The surface this nanobody covers is mostly loop, with the edge of a helix at one side, and it sets aromatic rings and a proline among acidic and basic side chains. It belongs to a 2Fe-2S ferredoxin-type domain-containing protein from Bacillaceae. All structures and outcomes here are predictions, with no measured affinity behind them.

Target sequence: MDQNFTIKVKQEGEVYDIEPVKGKSLLATAFEQEVPLDYKCQKGNCTRCKVELVNGQDIVNKPTPKEHEQIEDQLSDGYRLACQTVPLK

Starting nanobody: QVQLQESGGGLVQAGGSLRLSCAASGSIDDINHMGWYRQAPGKLRELVAAIFHDGRTYYADSVKGRFTISRDNAKNTVYLQMNSLKAEDTAVYYCNALARVRGKIGHYWGQGTQVTVSS

Modelled complex:
Amino acid sequence: MDQNFTIKVKQEGEVYDIEPVKGKSLLATAFEQEVPLDYKCQKGNCTRCKVELVNGQDIVNKPTPKEHEQIEDQLSDGYRLACQTVPLK
Amino acid sequence: QVQLQESGGGLVQAGGSLRLSCAASGSIDDINHMGWYRQAPGKLRELVAAIFHDGRTYYADSVKGRFTISRDNAKNTVYLQMNSLKAEDTAVYYCNALARVRGKIGHYWGQGTQVTVSS
């Protein structure tokens, strides 16, 4: 992953760019990069950190059991929980 | 709108302590986290510590074991206890909050308070 590559996420009508860090969740990365993503639990136990992935689906982990539990019907539409979504490359 | 009011900065000898305070005021829907950044002359601003709404904390490696962030929910205030201060801790310290205001999430910043550590 090149340093200028970003994953675009959409939350509540706002689009943000996050520079992915291998092995770190998008939510933790957003916190460190001052991207104002909303969240609450940080543990996959709620849906406040739900985002729509605009790109990067091919470099992140598959949906976690928590994501299946919380947003099963939305996963095929490109939604993920930012606290559960981790770039692998 | 949100206002963050810092206090507690000043001049201190190396090895000493200071306690910074930041009180949040205004019409706030909720606060995701509050924290402290610092910026020394000629350097980039860096995150020092944060406290999340559930009480979990974050610390930069450079301050772990020396600084403690805490919160007083009754006063809507966060504190940064800075112990074992070193010259390299000299900076302007800024309070920051990620908060929802009138339905919109955003970052809010204080004006900054100077901390100077003399040898």

Residues are numbered sequentially along each chain, not by an antibody scheme. At the start, the binder's CDR1 and CDR2 gather around the target's Phe31 and Tyr39, while CDR3 lies across Glu34, Pro36 and Asp38. Each candidate is made from, and compared with, the best design so far, called the reference.

The first candidate changes aspartate 30 to glutamate and histidine 107 to leucine, and it comes out ahead in the prediction. In CDR1, Glu30 keeps the salt bridge to the target's Arg48. In CDR3, Leu107 gives up a hydrogen bond to the backbone of the target's Glu34 but still rests against Glu34 and Pro36. Either edit could supply the gain, and both enter the reference.

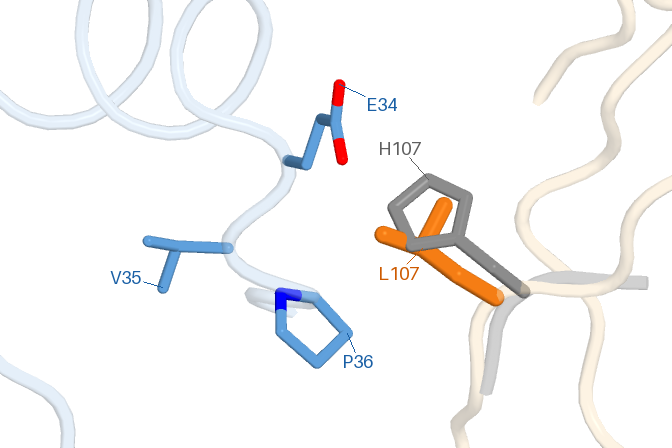
Histidine 107 to leucine beside target Glu34 and Pro36, with the old side chain gray, the new one orange and target residues blue. Throughout, dashed lines are the polar contacts of just the one model drawn; the text counts only contacts that most of the models share.

Changing alanine 50 to valine, leucine 98 to methionine and leucine 107 to glutamine is predicted to be highly damaging. The original residues touch the target's Phe31, Pro36, Tyr39 and Glu34, but the candidate cannot be placed reliably, and no single edit can be blamed.

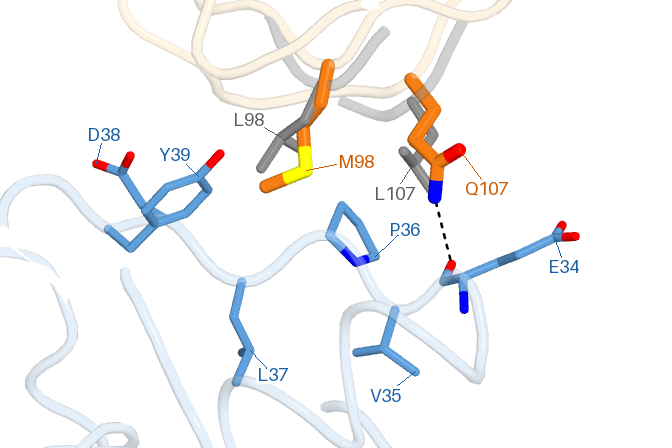
Leucine 98 to methionine and leucine 107 to glutamine, with target Glu34, Pro36 and Tyr39.

With arginine 100 to tyrosine, in CDR3, the nanobody is far less likely to bind, by the model. Arginine pairs with the target's Glu12 and Asp38, and a neutral ring cannot replace those salt bridges. That may be why no dependable complex emerges.

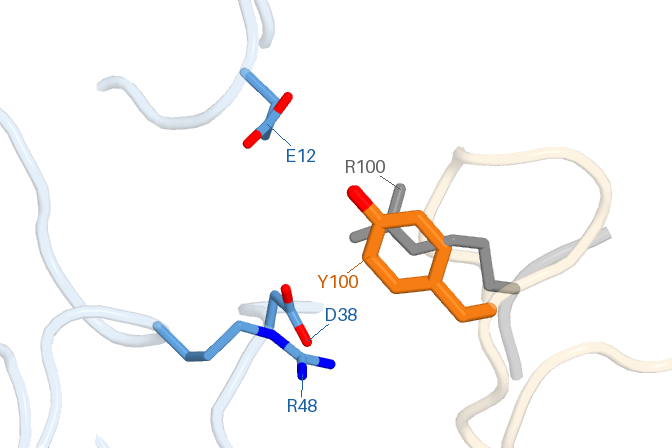
Arginine 100 to tyrosine, with target Glu12, Asp38 and Arg48.

Isoleucine 105 to asparagine, also in CDR3, underperforms badly in silico. Isoleucine leans on the target's Asp38, whereas the candidate's binding mode is uncertain. Nonpolar bulk may matter here even beside a charged residue.

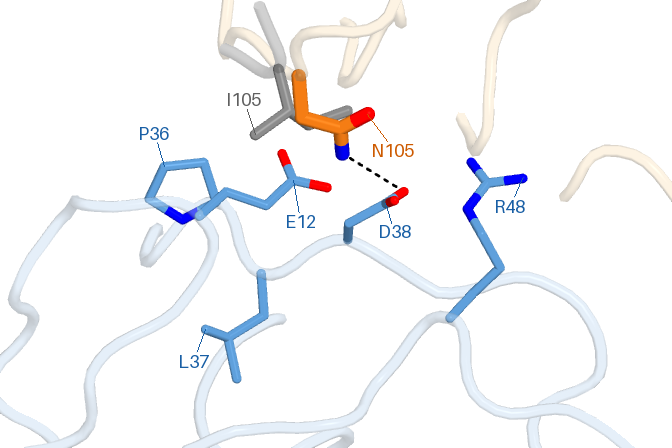
Isoleucine 105 to asparagine, near target Pro36 and Asp38.

Phenylalanine 52 to tyrosine together with isoleucine 105 to threonine is computed to be strongly unfavorable. The binder's Phe52, in CDR2, meets the target's Phe31, Tyr39 and Gln42. Both edits put a hydroxyl on a nonpolar contact residue, but with no trustworthy structure their effects remain unclear.

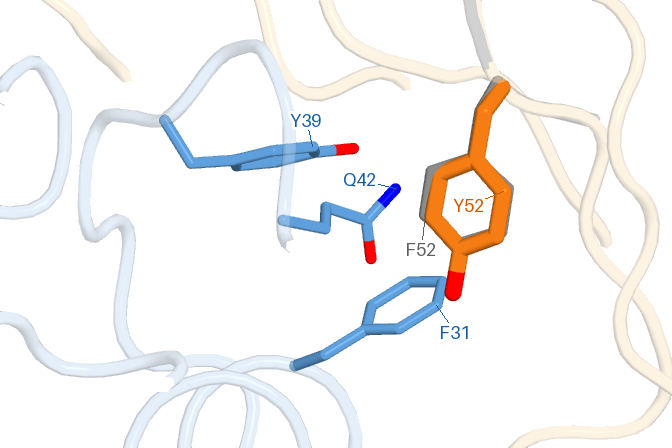
Phenylalanine 52 to tyrosine, with target Phe31, Tyr39 and Gln42.

Leucine 107 to glutamine, now alone, comes out behind in the prediction. Glutamine keeps the contacts with the target's Glu34 and Pro36 and restores the hydrogen bond to the Glu34 backbone. That bond apparently does not repay the cost of taking a polar group out of water.

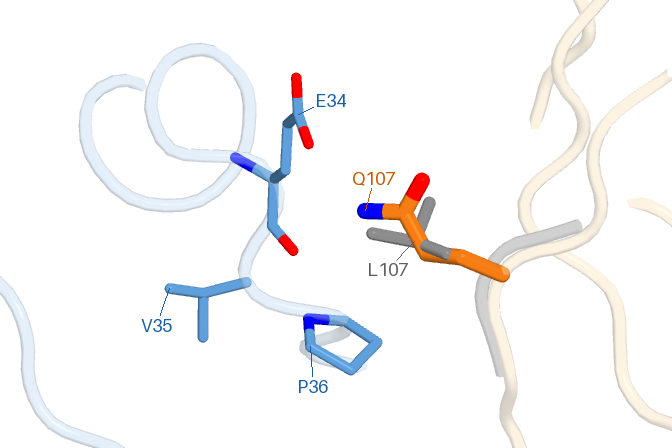
Leucine 107 to glutamine, with target Glu34, Val35 and Pro36.

Leucine 107 to arginine underperforms in silico. Arginine keeps leucine's contacts and adds both the backbone hydrogen bond and a salt bridge to the target's Glu34. The site seems to value a nonpolar cover above extra polar bonds.

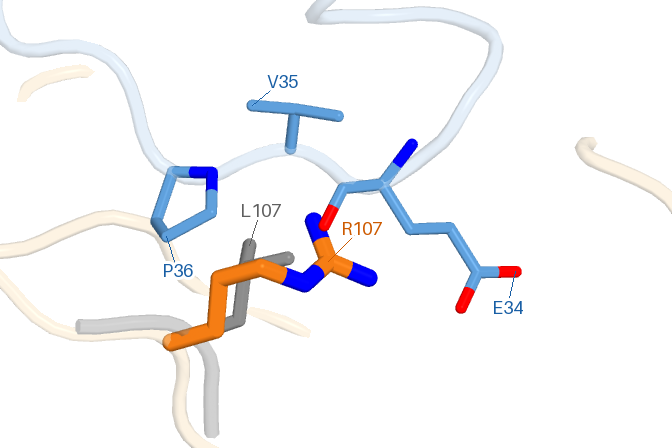
Leucine 107 to arginine, with target Glu34, Val35 and Pro36.

Leucine 98 to aspartate is predicted to be severely damaging. This CDR3 leucine sits against the rings of the target's Pro36 and Tyr39, where a carboxylate would probably lose water without finding a counter-charge. The candidate yields no credible arrangement.

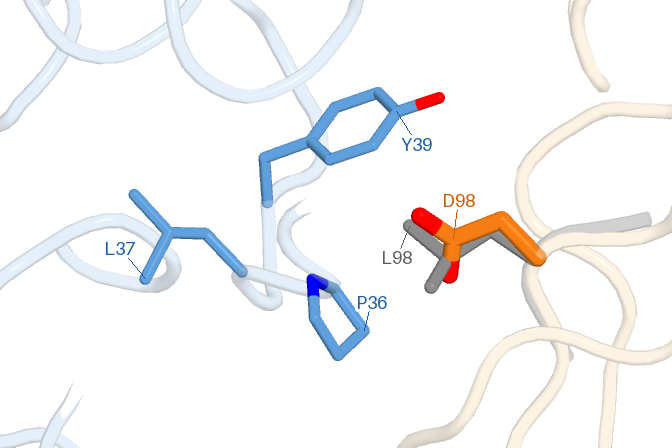
Leucine 98 to aspartate, with target Pro36, Leu37 and Tyr39.

The next candidate combines alanine 50 to leucine, histidine 53 to phenylalanine and leucine 107 to tyrosine, and it is far more likely to bind, by the model. In CDR2, Leu50 offers the target's Phe31 more nonpolar surface than alanine does, while position 53 has no lasting contact before or after. Tyr107 adds the target's Val35 to its neighbors, and the binder's Tyr58 trades contact with Phe31 for a hydrogen bond to Glu32. The credit cannot yet be divided, and all three edits pass into the reference.

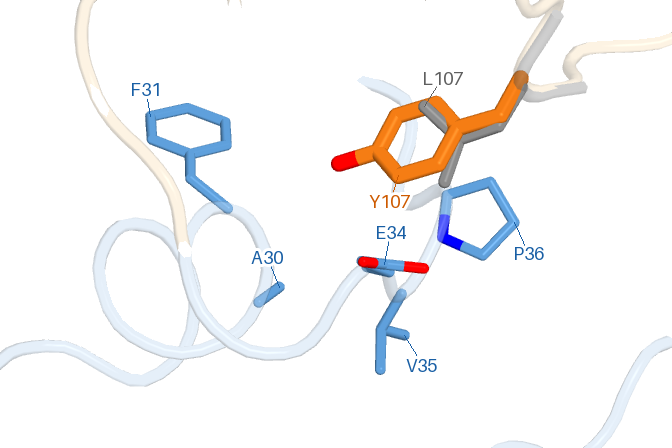
Leucine 107 to tyrosine, with target Glu34, Val35 and Pro36.

Lysine 104 to glycine is computed to be unfavorable. It removes a salt bridge from CDR3 to the target's Glu14, and glycine may also loosen the loop.

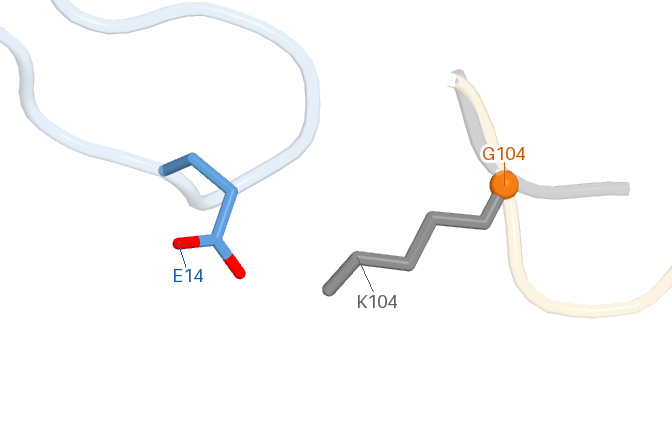
Lysine 104 to glycine, with target Glu14.

Glutamate 30 to tryptophan comes out far behind in the prediction. The salt bridge to the target's Arg48 disappears, and tryptophan finds no stable partner. The binder's Lys104 also parts from Glu14, suggesting that the disturbance reaches CDR3.

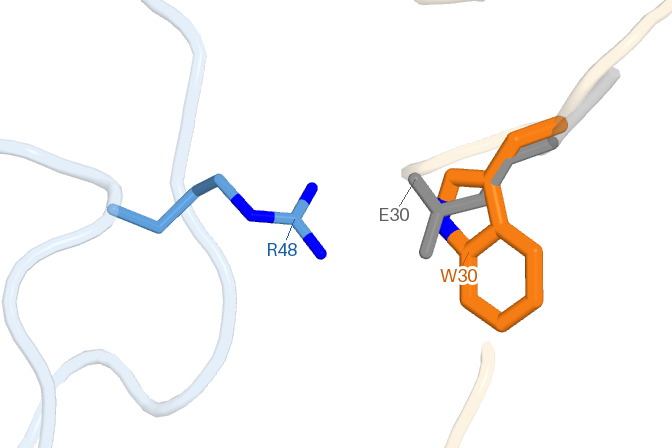
Glutamate 30 to tryptophan, with target Arg48.

Reverting leucine 50 to alanine and tyrosine 107 to histidine underperforms by a wide margin in silico. Ala50 still touches the target's Phe31, and His107 bonds to the Glu34 backbone but loses Val35. The binder's Tyr37 loses a hydrogen bond to the Phe31 backbone, and its Leu47 and Tyr58 leave Glu32. The helix seems less well held, and Phe53 alone does not preserve the earlier gain.

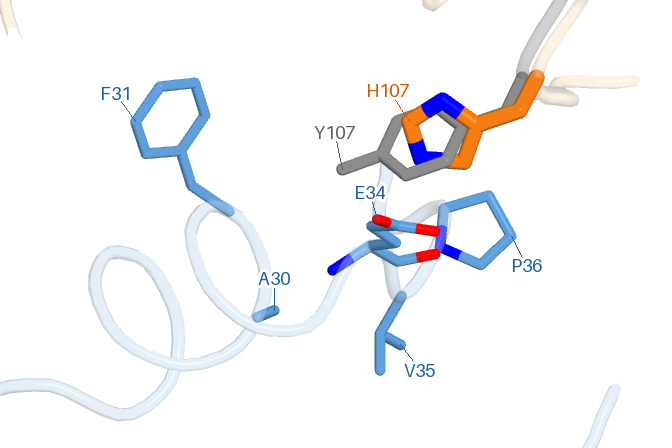
Tyrosine 107 to histidine, with target Glu34, Val35 and Pro36.

Arginine 100 to leucine makes the nanobody less likely to bind, by the model. Leucine escapes arginine's closeness to the target's like-charged Arg48 but forfeits the salt bridges to Glu12 and Asp38. As with tyrosine, the missing positive charge is a plausible cause.

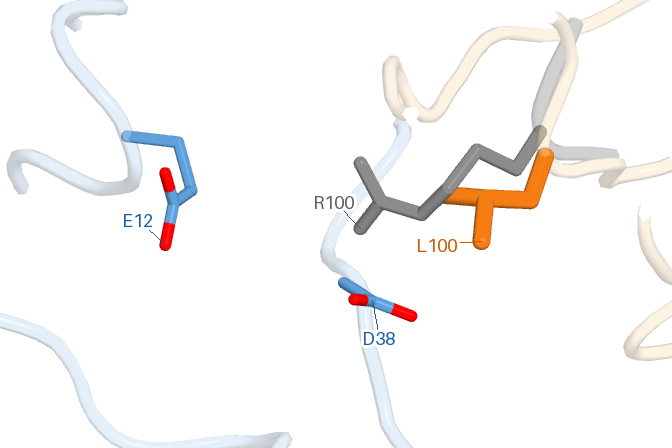
Arginine 100 to leucine, with target Glu12 and Asp38.

Tyrosine 107 to leucine is predicted to be advantageous, and this candidate becomes the reference. Leucine keeps the target's Glu34 and Pro36 and drops Val35, so the contacts alone do not explain the gain, though a compact nonpolar group may fit better. The earlier threefold edit therefore appears to owe its advantage to Leu50, Phe53 or both.

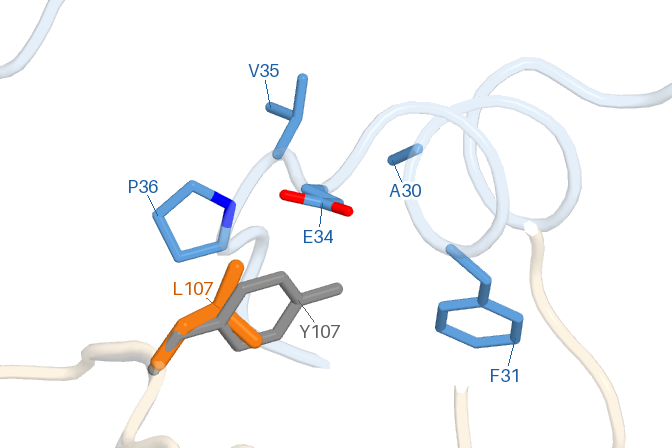
Tyrosine 107 to leucine, with target Glu34, Val35 and Pro36.

Histidine 33 to tyrosine, in CDR1, is computed to be very unfavorable. Both rings touch the target's Phe31 and Tyr39, but only histidine hydrogen-bonds to Tyr39. The binder's Phe52 also loses touch with Gln42, as though the larger ring crowds its neighbors.

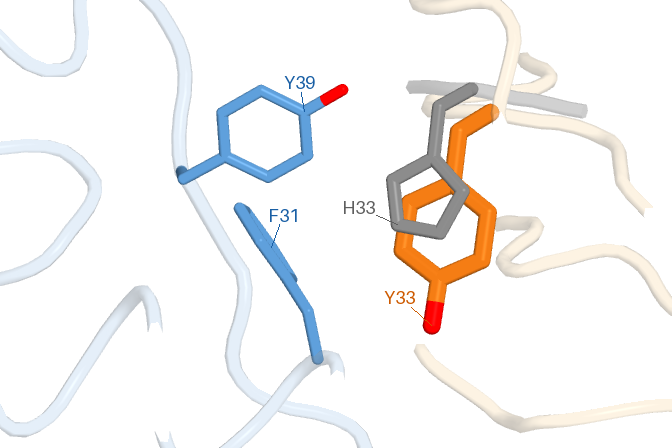
Histidine 33 to tyrosine, with target Phe31 and Tyr39.

Arginine 56 to glutamate with leucine 98 to threonine comes out well behind in the prediction. In CDR2, Glu56 turns a repulsion from the target's Lys43 into a salt bridge but loses arginine's hydrogen bond to the Cys41 backbone. Thr98 no longer reaches Pro36 or Tyr39. Either loss could outweigh the new charge pair.

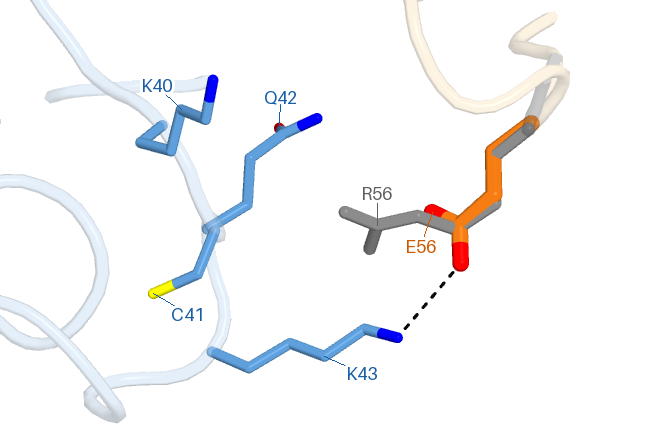
Arginine 56 to glutamate, with target Cys41 and Lys43.

Phenylalanine 52 to tryptophan is predicted to be heavily damaging. Tryptophan retains the target's Phe31, Tyr39 and Gln42 and adds a hydrogen bond to Tyr39, yet the binder's Arg56 loses its bond to Cys41. The larger ring may push CDR2 out of position.

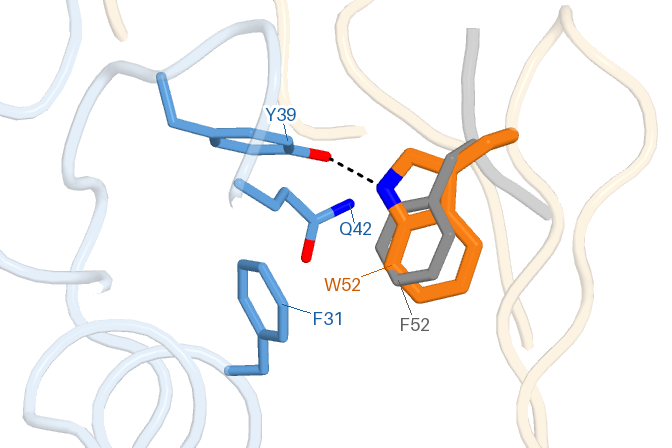
Phenylalanine 52 to tryptophan, with target Phe31, Tyr39 and Gln42.

Phenylalanine 52 to glutamine with isoleucine 105 to valine underperforms in silico. Gln52 stays against the target's Tyr39 and hydrogen-bonds to Gln42 but leaves Phe31. Val105 still touches Asp38, which now also lies near the binder's like-charged Glu30. The lost aromatic contact is a possible cause, though the edits are not separated.

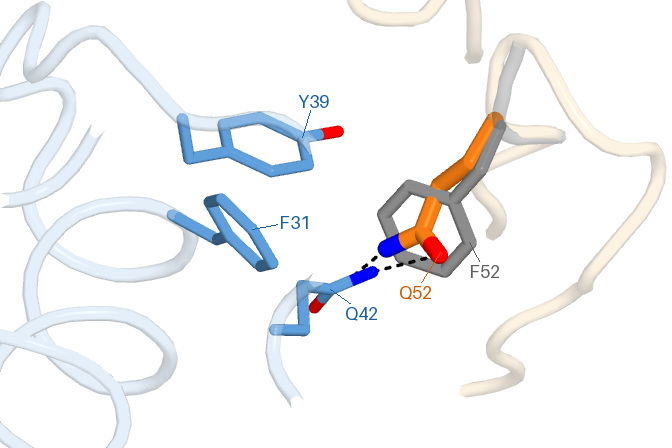
Phenylalanine 52 to glutamine, with target Phe31, Tyr39 and Gln42.

The best design overall is the candidate made by tyrosine 107 to leucine. It differs from the start by Glu30, Leu50, Phe53 and Leu107 and is far more likely to bind, by the model. Its interface is predicted with confidence, and in it Phe53 touches the target's Lys40.

Final nanobody: QVQLQESGGGLVQAGGSLRLSCAASGSIDEINHMGWYRQAPGKLRELVALIFFDGRTYYADSVKGRFTISRDNAKNTVYLQMNSLKAEDTAVYYCNALARVRGKIGLYWGQGTQVTVSS

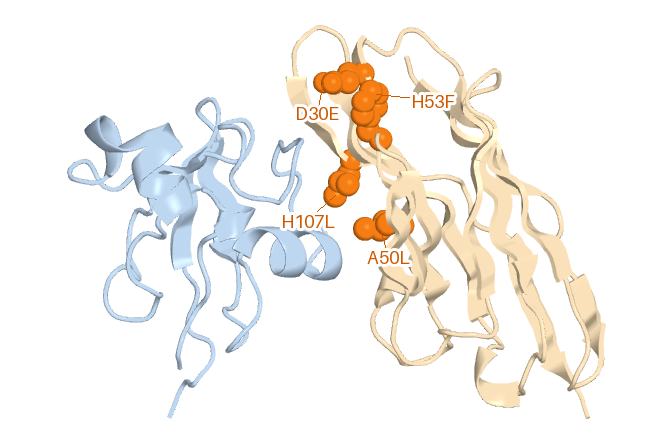
The final complex, with the target pale blue, the binder pale orange and the side chains that differ from the start as orange spheres.

On this target, the predictions favor a closely fitted, largely nonpolar center. The target's Phe31 and Tyr39 are best met by binder His33 and Phe52, with Asn32 hydrogen-bonding to Asp38 and Tyr39 throughout. Leu50 on Phe31 and the nearby Phe53 are favored as a pair. The target's Pro36 suits leucines at binder positions 98 and 107, and Asp38 suits the nonpolar Ile105.

Around that center, the predictions favor complementary charges: an acid at binder position 30 for the target's Arg48, arginine at 100 for Glu12 and Asp38, and lysine at 104 for Glu14. The best design also keeps Arg56, bonded to the target's Cys41 backbone. The predictions disfavor removing the charges at 30, 100 and 104, enlarging the rings at 33 or 52, and placing polar side chains at 98, 105 or 107, even where a substitution adds a hydrogen bond or a salt bridge.